# Minibinder design against a Sphingomonadales transcription elongation factor

Target, a transcription elongation factor from Sphingomonadales: MAGLAGINPEPATTAADVARGVCRLFAQQGLVAIPEVSLPNGRRTDLTAIDAKGRITIVEIKVSRADLHGDGKWPDYCDWCDRFYWALASGLDPAILETEGYRRETSGLIVADRYGAAVVREAASCNIAPARRKAELLRIGRLAMRRSMVAADPELAVGWNEG

Starting binder: MKKILKVELSDEEVKKLEKSKNVKEANLYLRQIALKAAVEAGLNPDSITLKFPDGSKLVPDDDSGEVVNLSISTYKNLKSFEVEVEE

The predicted pose of the binder on its target:
């Protein structure tokens, strides 16, 4: 071990680290966000954010080469948001996220560490149906309120079926 | 190996930075600008440190949240700064 540099490397950037940096960026932009929002299509976001005008942003986080190469199908989040971003840990090469397989034409790209983030490619606007946006904003708001209530009083989690 | 980038602020960035309500807000914005510059230069930074013309620095905070405290005068009319990137 002593003869090998880096055998015990710095802890790898985690999804929580990337989320922290992204949320700092979003706060600078006037967005609020919550993690891990389940969608009616059976998927779960890493982050879902809302701006002051009710526009919805979804973020999917990538923190390792395995994440980048193992994501052979990109779910169609554009039915559920106004903008979609990939968020990549800053130490990783973003080249694969610039490809058609990651929907380069519509998806945005954020690079982040635990201290902050930068938008490298802006997302195109998705065409979420206005009625769906309204329903999603209500659902997300109620989810956030439930989480806040349970954080203040865990006894309120009885009967809660959504994470 | 460290690399050093010179970052020039746009007029819009200068104005937004001058309107920061406090040092923490300015720090977040400056880190955003620095990280974008590193990525645009083709770097994949493990860490970055910002160095300002008045000799002060903004280093990565740790879990304690400690950073070098910069005065508002550091941000006033700031036109450029250096970014030290470790890959």
């Amino acid at each position: 071990m002593a003869g090998l540099a880096g055998i015990n490397p710095e802890p790898a950037t985690t999804a929580a680290d990337v989320a922290r940096g992204v949320c700092r960026l979003f706060a600078q932009q006037g967005l609020v966000a919550i993690p891990e929002v389940s969608l009616p299509n059976g998927r779960r976001t890493d982050l879902t954010a809302i701006d002051a005008k009710g526009r919805i942003t979804i973020v999917e986080i990538k923190v390792s080469r395995a994440d980048l190469h193992g994501d052979g199908k990109w779910p169609d989040y554009c039915d559920w948001c106004d903008r979609f971003y990939w968020a990549l840990a800053s130490g990783l090469d973003p080249a694969i996220l610039e490809t058609e397989g990651y929907r380069r034409e519509t998806s945005g790209l954020i690079v982040a560490d635990r201290y902050g983030a930068a938008v490298v490619r802006e997302a195109a606007s998705c065409n979420i149906a206005p009625a769906r946006r309204k329903a999603e904003l209500l659902r997300i708001g109620r989810l956030a309120m439930r989480r806040s209530m349970v954080a203040a009083d865990p006894e309120l989690a009885v009967g809660w079926n959504e994470g | 190996m460290k690399k050093i980038l010179k970052v020039e602020l746009s007029d819009e960035e200068v104005k937004k930075l001058e309107k920061s309500k406090n040092v923490k807000e300015a720090n977040l914005y400056l880190r955003q600008i620095a990280l974008k510059a590193a990525v645009e230069a083709g770097l994949n930074p493990d860490s970055i440190t910002l160095k300002f013309p008045d000799g002060s620095k903004l280093v990565p905070d740790d879990d304690s949240g400690e950073v070098v405290n910069l005065s508002i005068s550091t941000y006033k009319n700031l036109k450029s700064f250096e970014v030290e990137v470790e890959e």

All structures and effects on binding here are a prediction model's plausible estimates, and none was measured.

## Helix 2 and the surrounding strands and loops

Trial 1 mutated the binder's valine 23 to glutamate, which ranked better and became the template, the best design so far. Neither side chain made steady target contact from this helix 2 position. Elsewhere, binder Asn44 gained packing against target Asp93, but the contacts do not clearly explain the improvement.

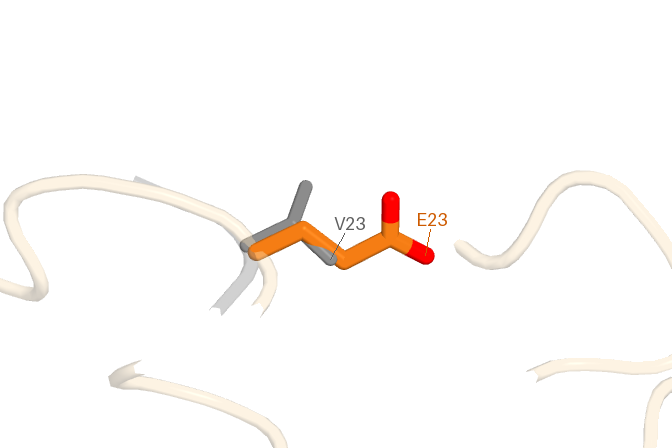
Valine 23 to glutamate, with the old side chain gray and the new one orange; target residues, blue in close-ups, are too distant to appear. Throughout, dashed lines are the polar contacts of just the one model drawn; the text goes by what most predictions agree on, which may be fewer bonds.

Trial 2 combined leucine 28 to phenylalanine, proline 60 to serine and glutamate 66 to serine, and scored below the template. Phe28 in helix 2 still lay against target Arg24 and Gln28, and Ser60 in strand 3 against target Tyr115. Ser66 in strand 4 gave up salt bridges to target Arg20 and Arg24, and binder Asn44 lost its new contact. No single mutation can be blamed.

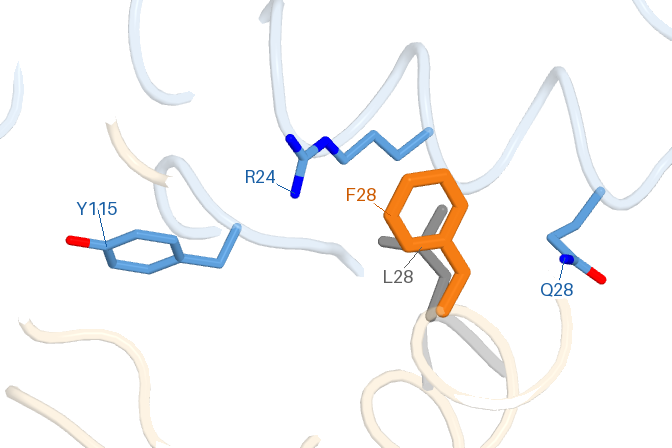
Leucine 28 to phenylalanine, with target Arg24, Gln28 and Tyr115.

Trial 3 changed glutamine 32 to lysine, proline 45 to aspartate and glycine 65 to aspartate, giving a far poorer predicted binder. In the template, Gln32 rested on target Leu25, while the backbone formed hydrogen bonds from Pro45 to target Ser90 and Gly91 and from Gly65 to target Arg20. The variant could not be placed reliably, perhaps because these close contacts left little room for new charges.

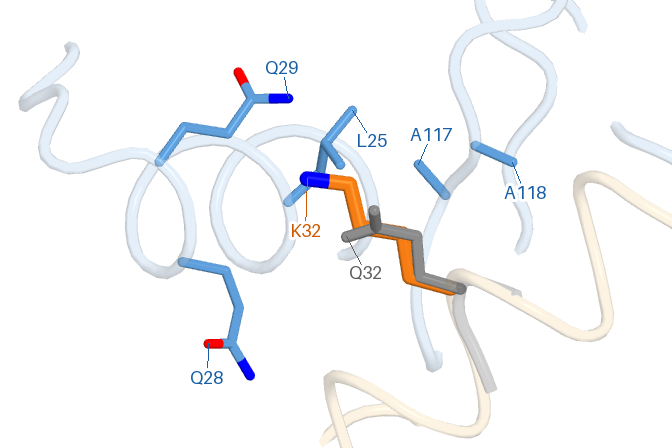
Glutamine 32 to lysine, overlaid on the template's pose, with target Leu25, Gln28, Gln29, Ala117 and Ala118.

In trial 4, leucine 28 to aspartate with proline 60 to tryptophan ranked worse. Leu28 had packed against target Arg24 and Gln28, whereas Asp28 only grazed Gln28. A short carboxylate probably covers the carbon stems of those side chains poorly. Trp60 kept the contact with target Tyr115 but may also have contributed.

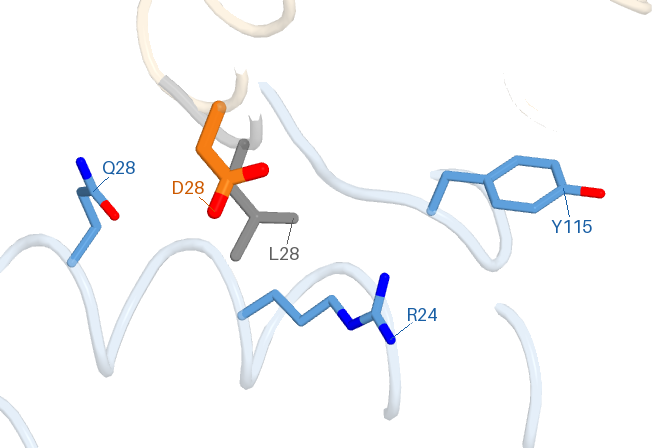
Leucine 28 to aspartate, with target Arg24, Gln28 and Tyr115.

## The loops and strand 1

Trial 5 mutated asparagine 22 to glutamate, aspartate 62 to glutamate and isoleucine 72 to glycine. It scored above the template and replaced it. Of these loop positions, 22 and 72 had no steady target contact before or after. Position 62 traded a hydrogen bond to target Tyr115 for a place near the like charge of target Glu10, and binder Leu28 loosened from target Arg24. These changes do not explain the gain.

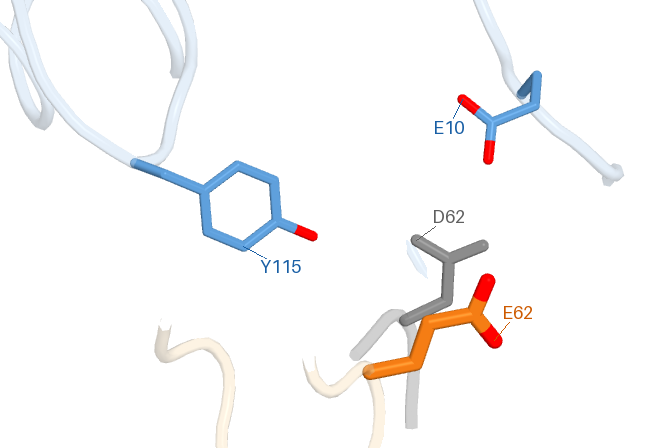
Aspartate 62 to glutamate, with target Glu10 and Tyr115.

Trial 6, lysine 6 to proline, was predicted to be harmless, ranking about level with the template, and was not kept. Proline often disrupts a strand, but this strand 1 position had no lasting target contact with either residue.

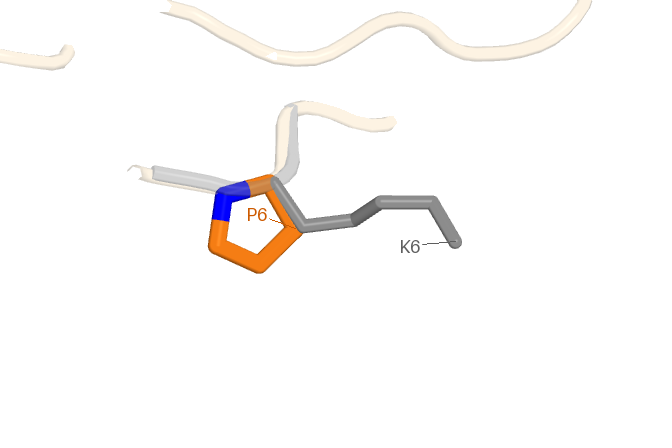
Lysine 6 to proline, with no target residue near enough to show.

## Around target Tyr115 and Ser90

Trial 7, arginine 31 to methionine, ranked far worse. From helix 2, Arg31 had formed a salt bridge with target Asp113 and packed against target Tyr115. With methionine, no reliable complex emerged. Methionine offers length but no charge, so this lone mutation suggests that the charged tip helped anchor the helix.

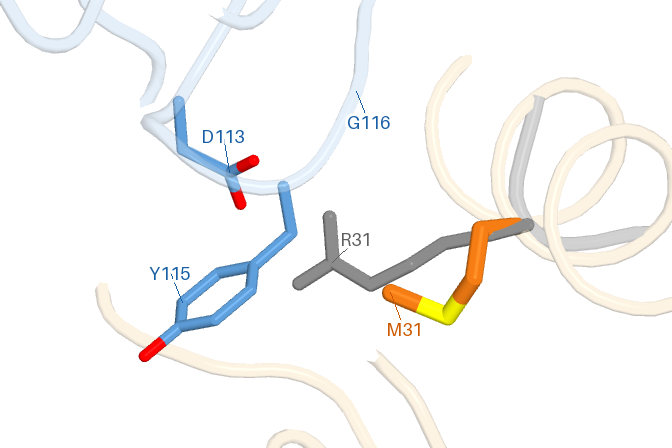
Arginine 31 to methionine, with target Asp113, Tyr115 and Gly116.

Trial 8 paired tyrosine 29 to histidine with proline 45 to aspartate and scored far below the template. His29 formed a hydrogen bond to target Gln28, which Tyr29 had only brushed. Asp45, however, lost proline's packing and backbone hydrogen bonds at target Ser90 and Gly91. Binder Gln32 also came off target Leu25, and binder Leu35 off target Val111 and Ala118. Both Asp45 variants fared badly, suggesting that proline's rigidity shaped this loop, though neither isolated the mutation.

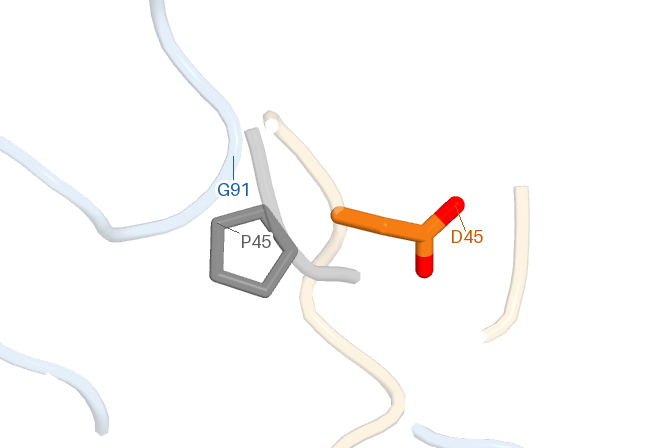
Proline 45 to aspartate, with the old binder overlaid on the new pose beside target Gly91.

Trial 9, leucine 28 to asparagine plus glutamate 62 to methionine, produced a much poorer predicted binder. Position 28 touched the target only lightly with either residue. Met62 replaced the like-charge approach to target Glu10 with packing, while target Ala118 lost binder Leu35 and gained binder Lys36. Helix 2 may have shifted, but the contacts leave the size of the drop unexplained.

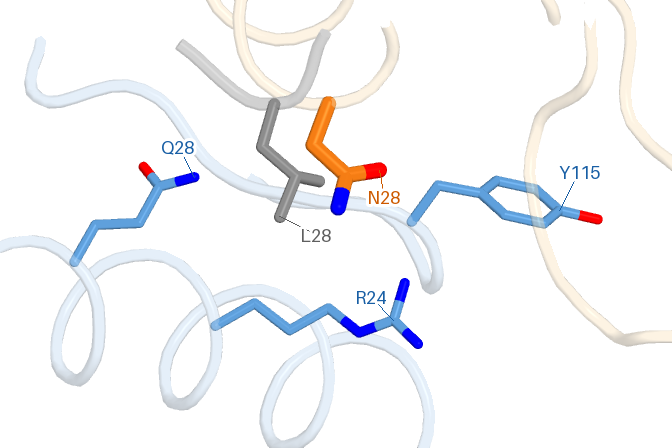
Leucine 28 to asparagine, with target Arg24, Gln28 and Tyr115.

In trial 10, proline 60 to tyrosine was predicted to be very harmful. Both residues lay against target Tyr115, but the backbone of binder Gly65 lost its hydrogen bond to target Arg20. Serine and tryptophan had also kept the Tyr115 contact in poorer variants, so proline probably mattered for the backbone shape it imposed.

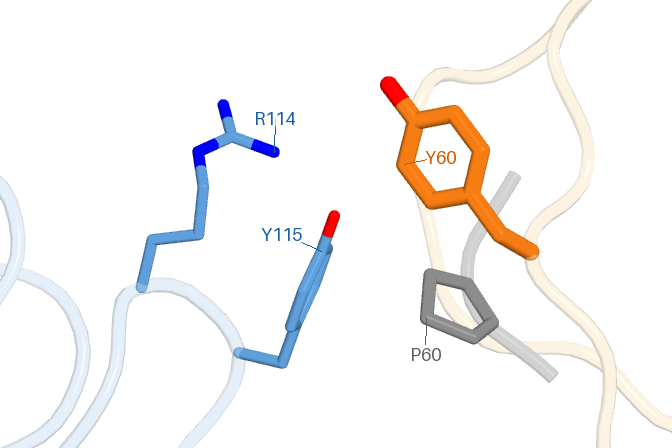
Proline 60 to tyrosine, with target Arg114 and Tyr115.

## Strand 4 and the nonpolar face of helix 2

Trial 11 changed lysine 36 to valine, glycine 65 to methionine and glutamate 66 to glycine, and ranked far worse. Position 36 stayed at the fringe of target Ala118 and Val119. Met65 lost the backbone hydrogen bond to target Arg20, and Gly66 lost the salt bridges to target Arg20 and Arg24. Binder Gln32 and Val67 also parted from target Leu25 and Tyr115, respectively. A side chain at 65 may have kept the strand from approaching closely.

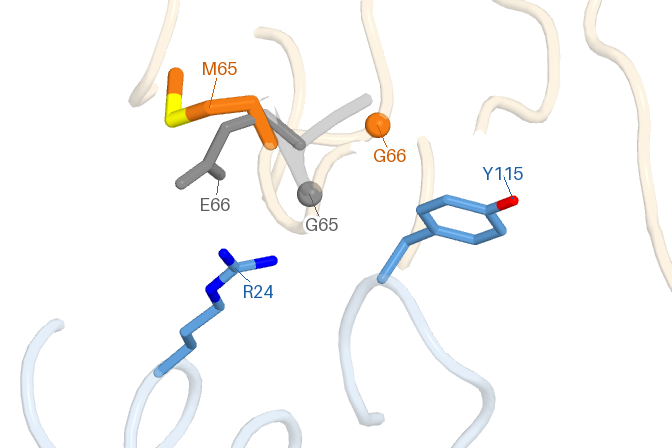
Glycine 65 to methionine and glutamate 66 to glycine, with the old binder overlaid on the new pose beside target Arg24 and Tyr115.

Trial 12, glutamate 40 to leucine with glutamate 66 to valine, gave a better predicted binder and became the template. Leu40 lightly touched target Val120, where glutamate had made no steady contact, perhaps extending the helix's nonpolar face. Val66 only skimmed target Arg24 and Tyr115, but the binder's Gly65 backbone gained a hydrogen bond to Arg24. Valine's preference for strands may have helped. Neither mutation was tested alone, but the salt bridges at 66 were evidently dispensable here.

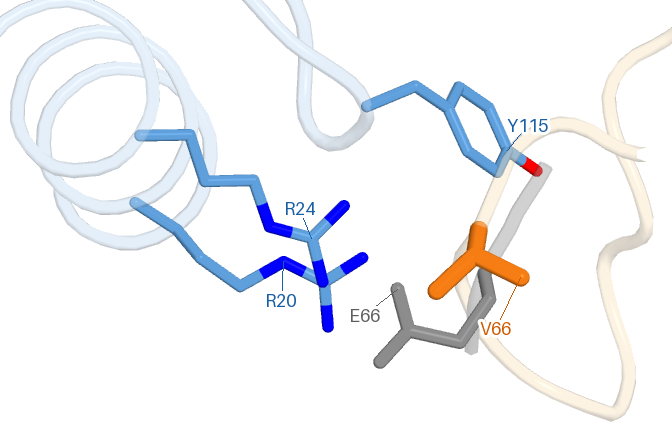
Glutamate 66 to valine, with target Arg20, Arg24 and Tyr115.

Trial 13 combined arginine 31 to glycine with leucine 35 to valine and scored far below the template. Arg31 had engaged target Asp113 and Tyr115, and Leu35 had covered target Val111, Ala117 and Ala118. The variant had no dependable placement. Replacing Arg31 alone had already had that effect, so the cost of shortening Leu35 is unknown.

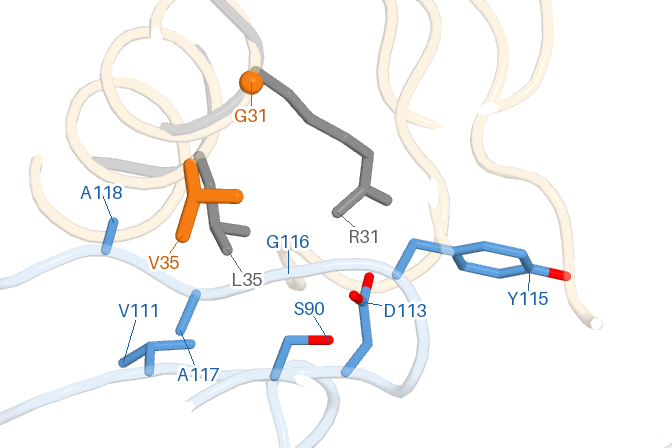
Arginine 31 to glycine and leucine 35 to valine, overlaid on the template's pose, with target residues including Val111, Asp113, Tyr115 and Ala118.

## The edges of the interface

In trial 14, leucine 40 to tyrosine and glutamate 62 to asparagine together ranked worse. Tyr40 packed against target Val120 and hydrogen-bonded to its backbone, and Asn62 bonded to target Tyr115. However, the template's Glu62, though still near target Glu10, now formed a salt bridge with target Arg114. Losing that bridge, along with the bond from binder Gly65 to target Arg20, may have outweighed the new contacts.

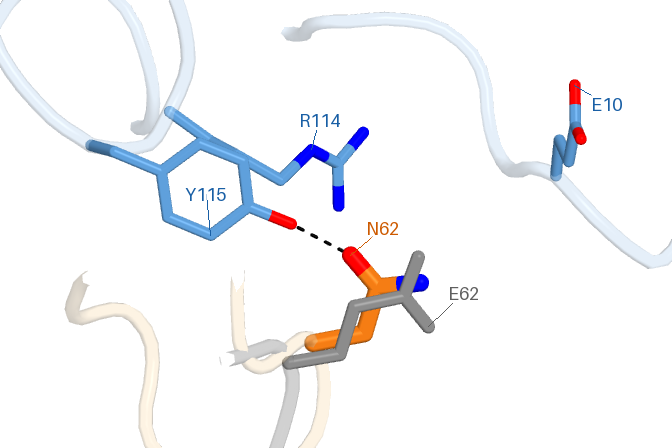
Glutamate 62 to asparagine, with target Glu10, Arg114 and Tyr115.

Trial 15, aspartate 61 to lysine with glutamate 62 to lysine, was predicted to be harmful. Position 61 only grazed target Tyr115 either way. Lys62 made no salt bridge with target Glu10 and forfeited the one with target Arg114, while binder Gly65 again lost target Arg20. Added positive charge may suit this arginine-rich surface poorly.

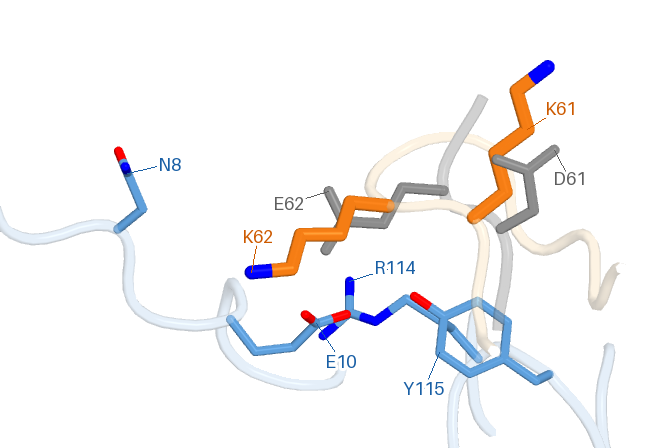
Aspartate 61 and glutamate 62 to lysine, with target Asn8, Glu10, Arg114 and Tyr115.

Trial 16 mutated glutamate 25 to glutamine, glutamine 32 to methionine and lysine 36 to glutamate, and scored below the template. Along helix 2, position 25 lost its backbone hydrogen bond to target Gln28. Met32 kept target Leu25 and reached target Ala118, but lost glutamine's hydrogen bond to Gln28. Position 36 remained peripheral. Removing both bonds to Gln28 is a plausible cause of the drop.

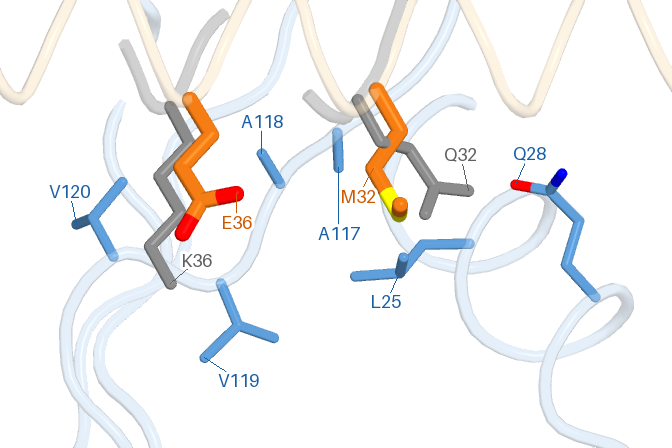
Glutamine 32 to methionine and lysine 36 to glutamate, with target Leu25, Gln28 and Ala117 through Val120.

Trial 17 paired asparagine 44 to isoleucine with aspartate 61 to glutamate and ranked far worse. Ile44 kept the contacts with target Gly91, Leu92 and Asp93, and Glu61 still only brushed target Tyr115. The losses lay elsewhere: binder Pro45 stopped packing against target Ser90, and binder Gly65 lost its bonds to target Arg20 and Arg24. Branched isoleucine may have distorted its loop, although Glu61 could share the blame.

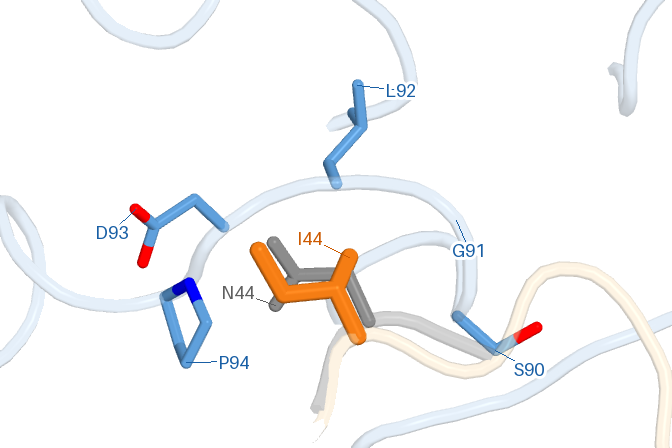
Asparagine 44 to isoleucine, with target Ser90 through Pro94.

## The whole interface

The best design came from trial 12. It ranked far better than the start and had a confidently predicted interface. It carried asparagine 22, valine 23 and aspartate 62 each mutated to glutamate, plus glutamate 40 to leucine, glutamate 66 to valine and isoleucine 72 to glycine.

Final binder: MKKILKVELSDEEVKKLEKSKEEKEANLYLRQIALKAAVLAGLNPDSITLKFPDGSKLVPDEDSGVVVNLSGSTYKNLKSFEVEVEE

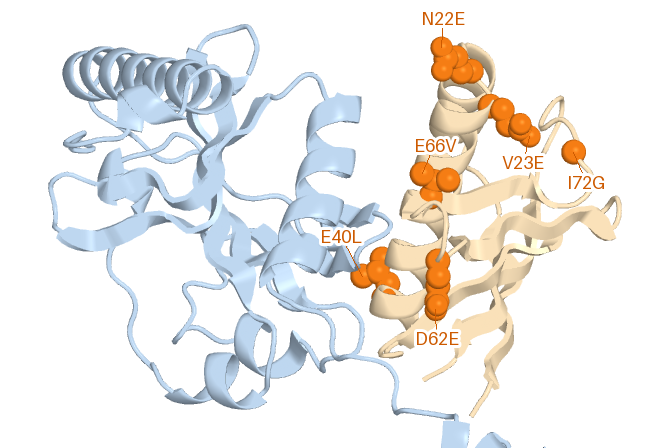
The final complex, with the target pale blue, the binder pale orange and side chains that differ from the start as orange spheres.

The predictions favor a binder helix with arginine at 31 to meet target Asp113 and Tyr115, and nonpolar Leu35 and Val39 over the target patch of Val111, Ala117, Ala118 and Val120. On the same helix, they favor leucine at 28 and a hydrogen-bonding glutamine at 32 beside target Gln28. Elsewhere, they favor Asn44 and Pro45 against the target's Ser90 to Asp93 loop, Pro60 and Val67 against target Tyr115, and Gly65 presenting its backbone to target Arg20 and Arg24. Glutamate suits position 62, near target Arg114, while position 66 needs no charge.

Single mutations support Arg31 and Pro60 directly; the other preferences rest on combined mutations or modelled contacts. The predictions argue against removing the charge at 31, replacing either interface proline, adding a side chain at 65, or placing short polar residues at 28 or lysines at 61 and 62.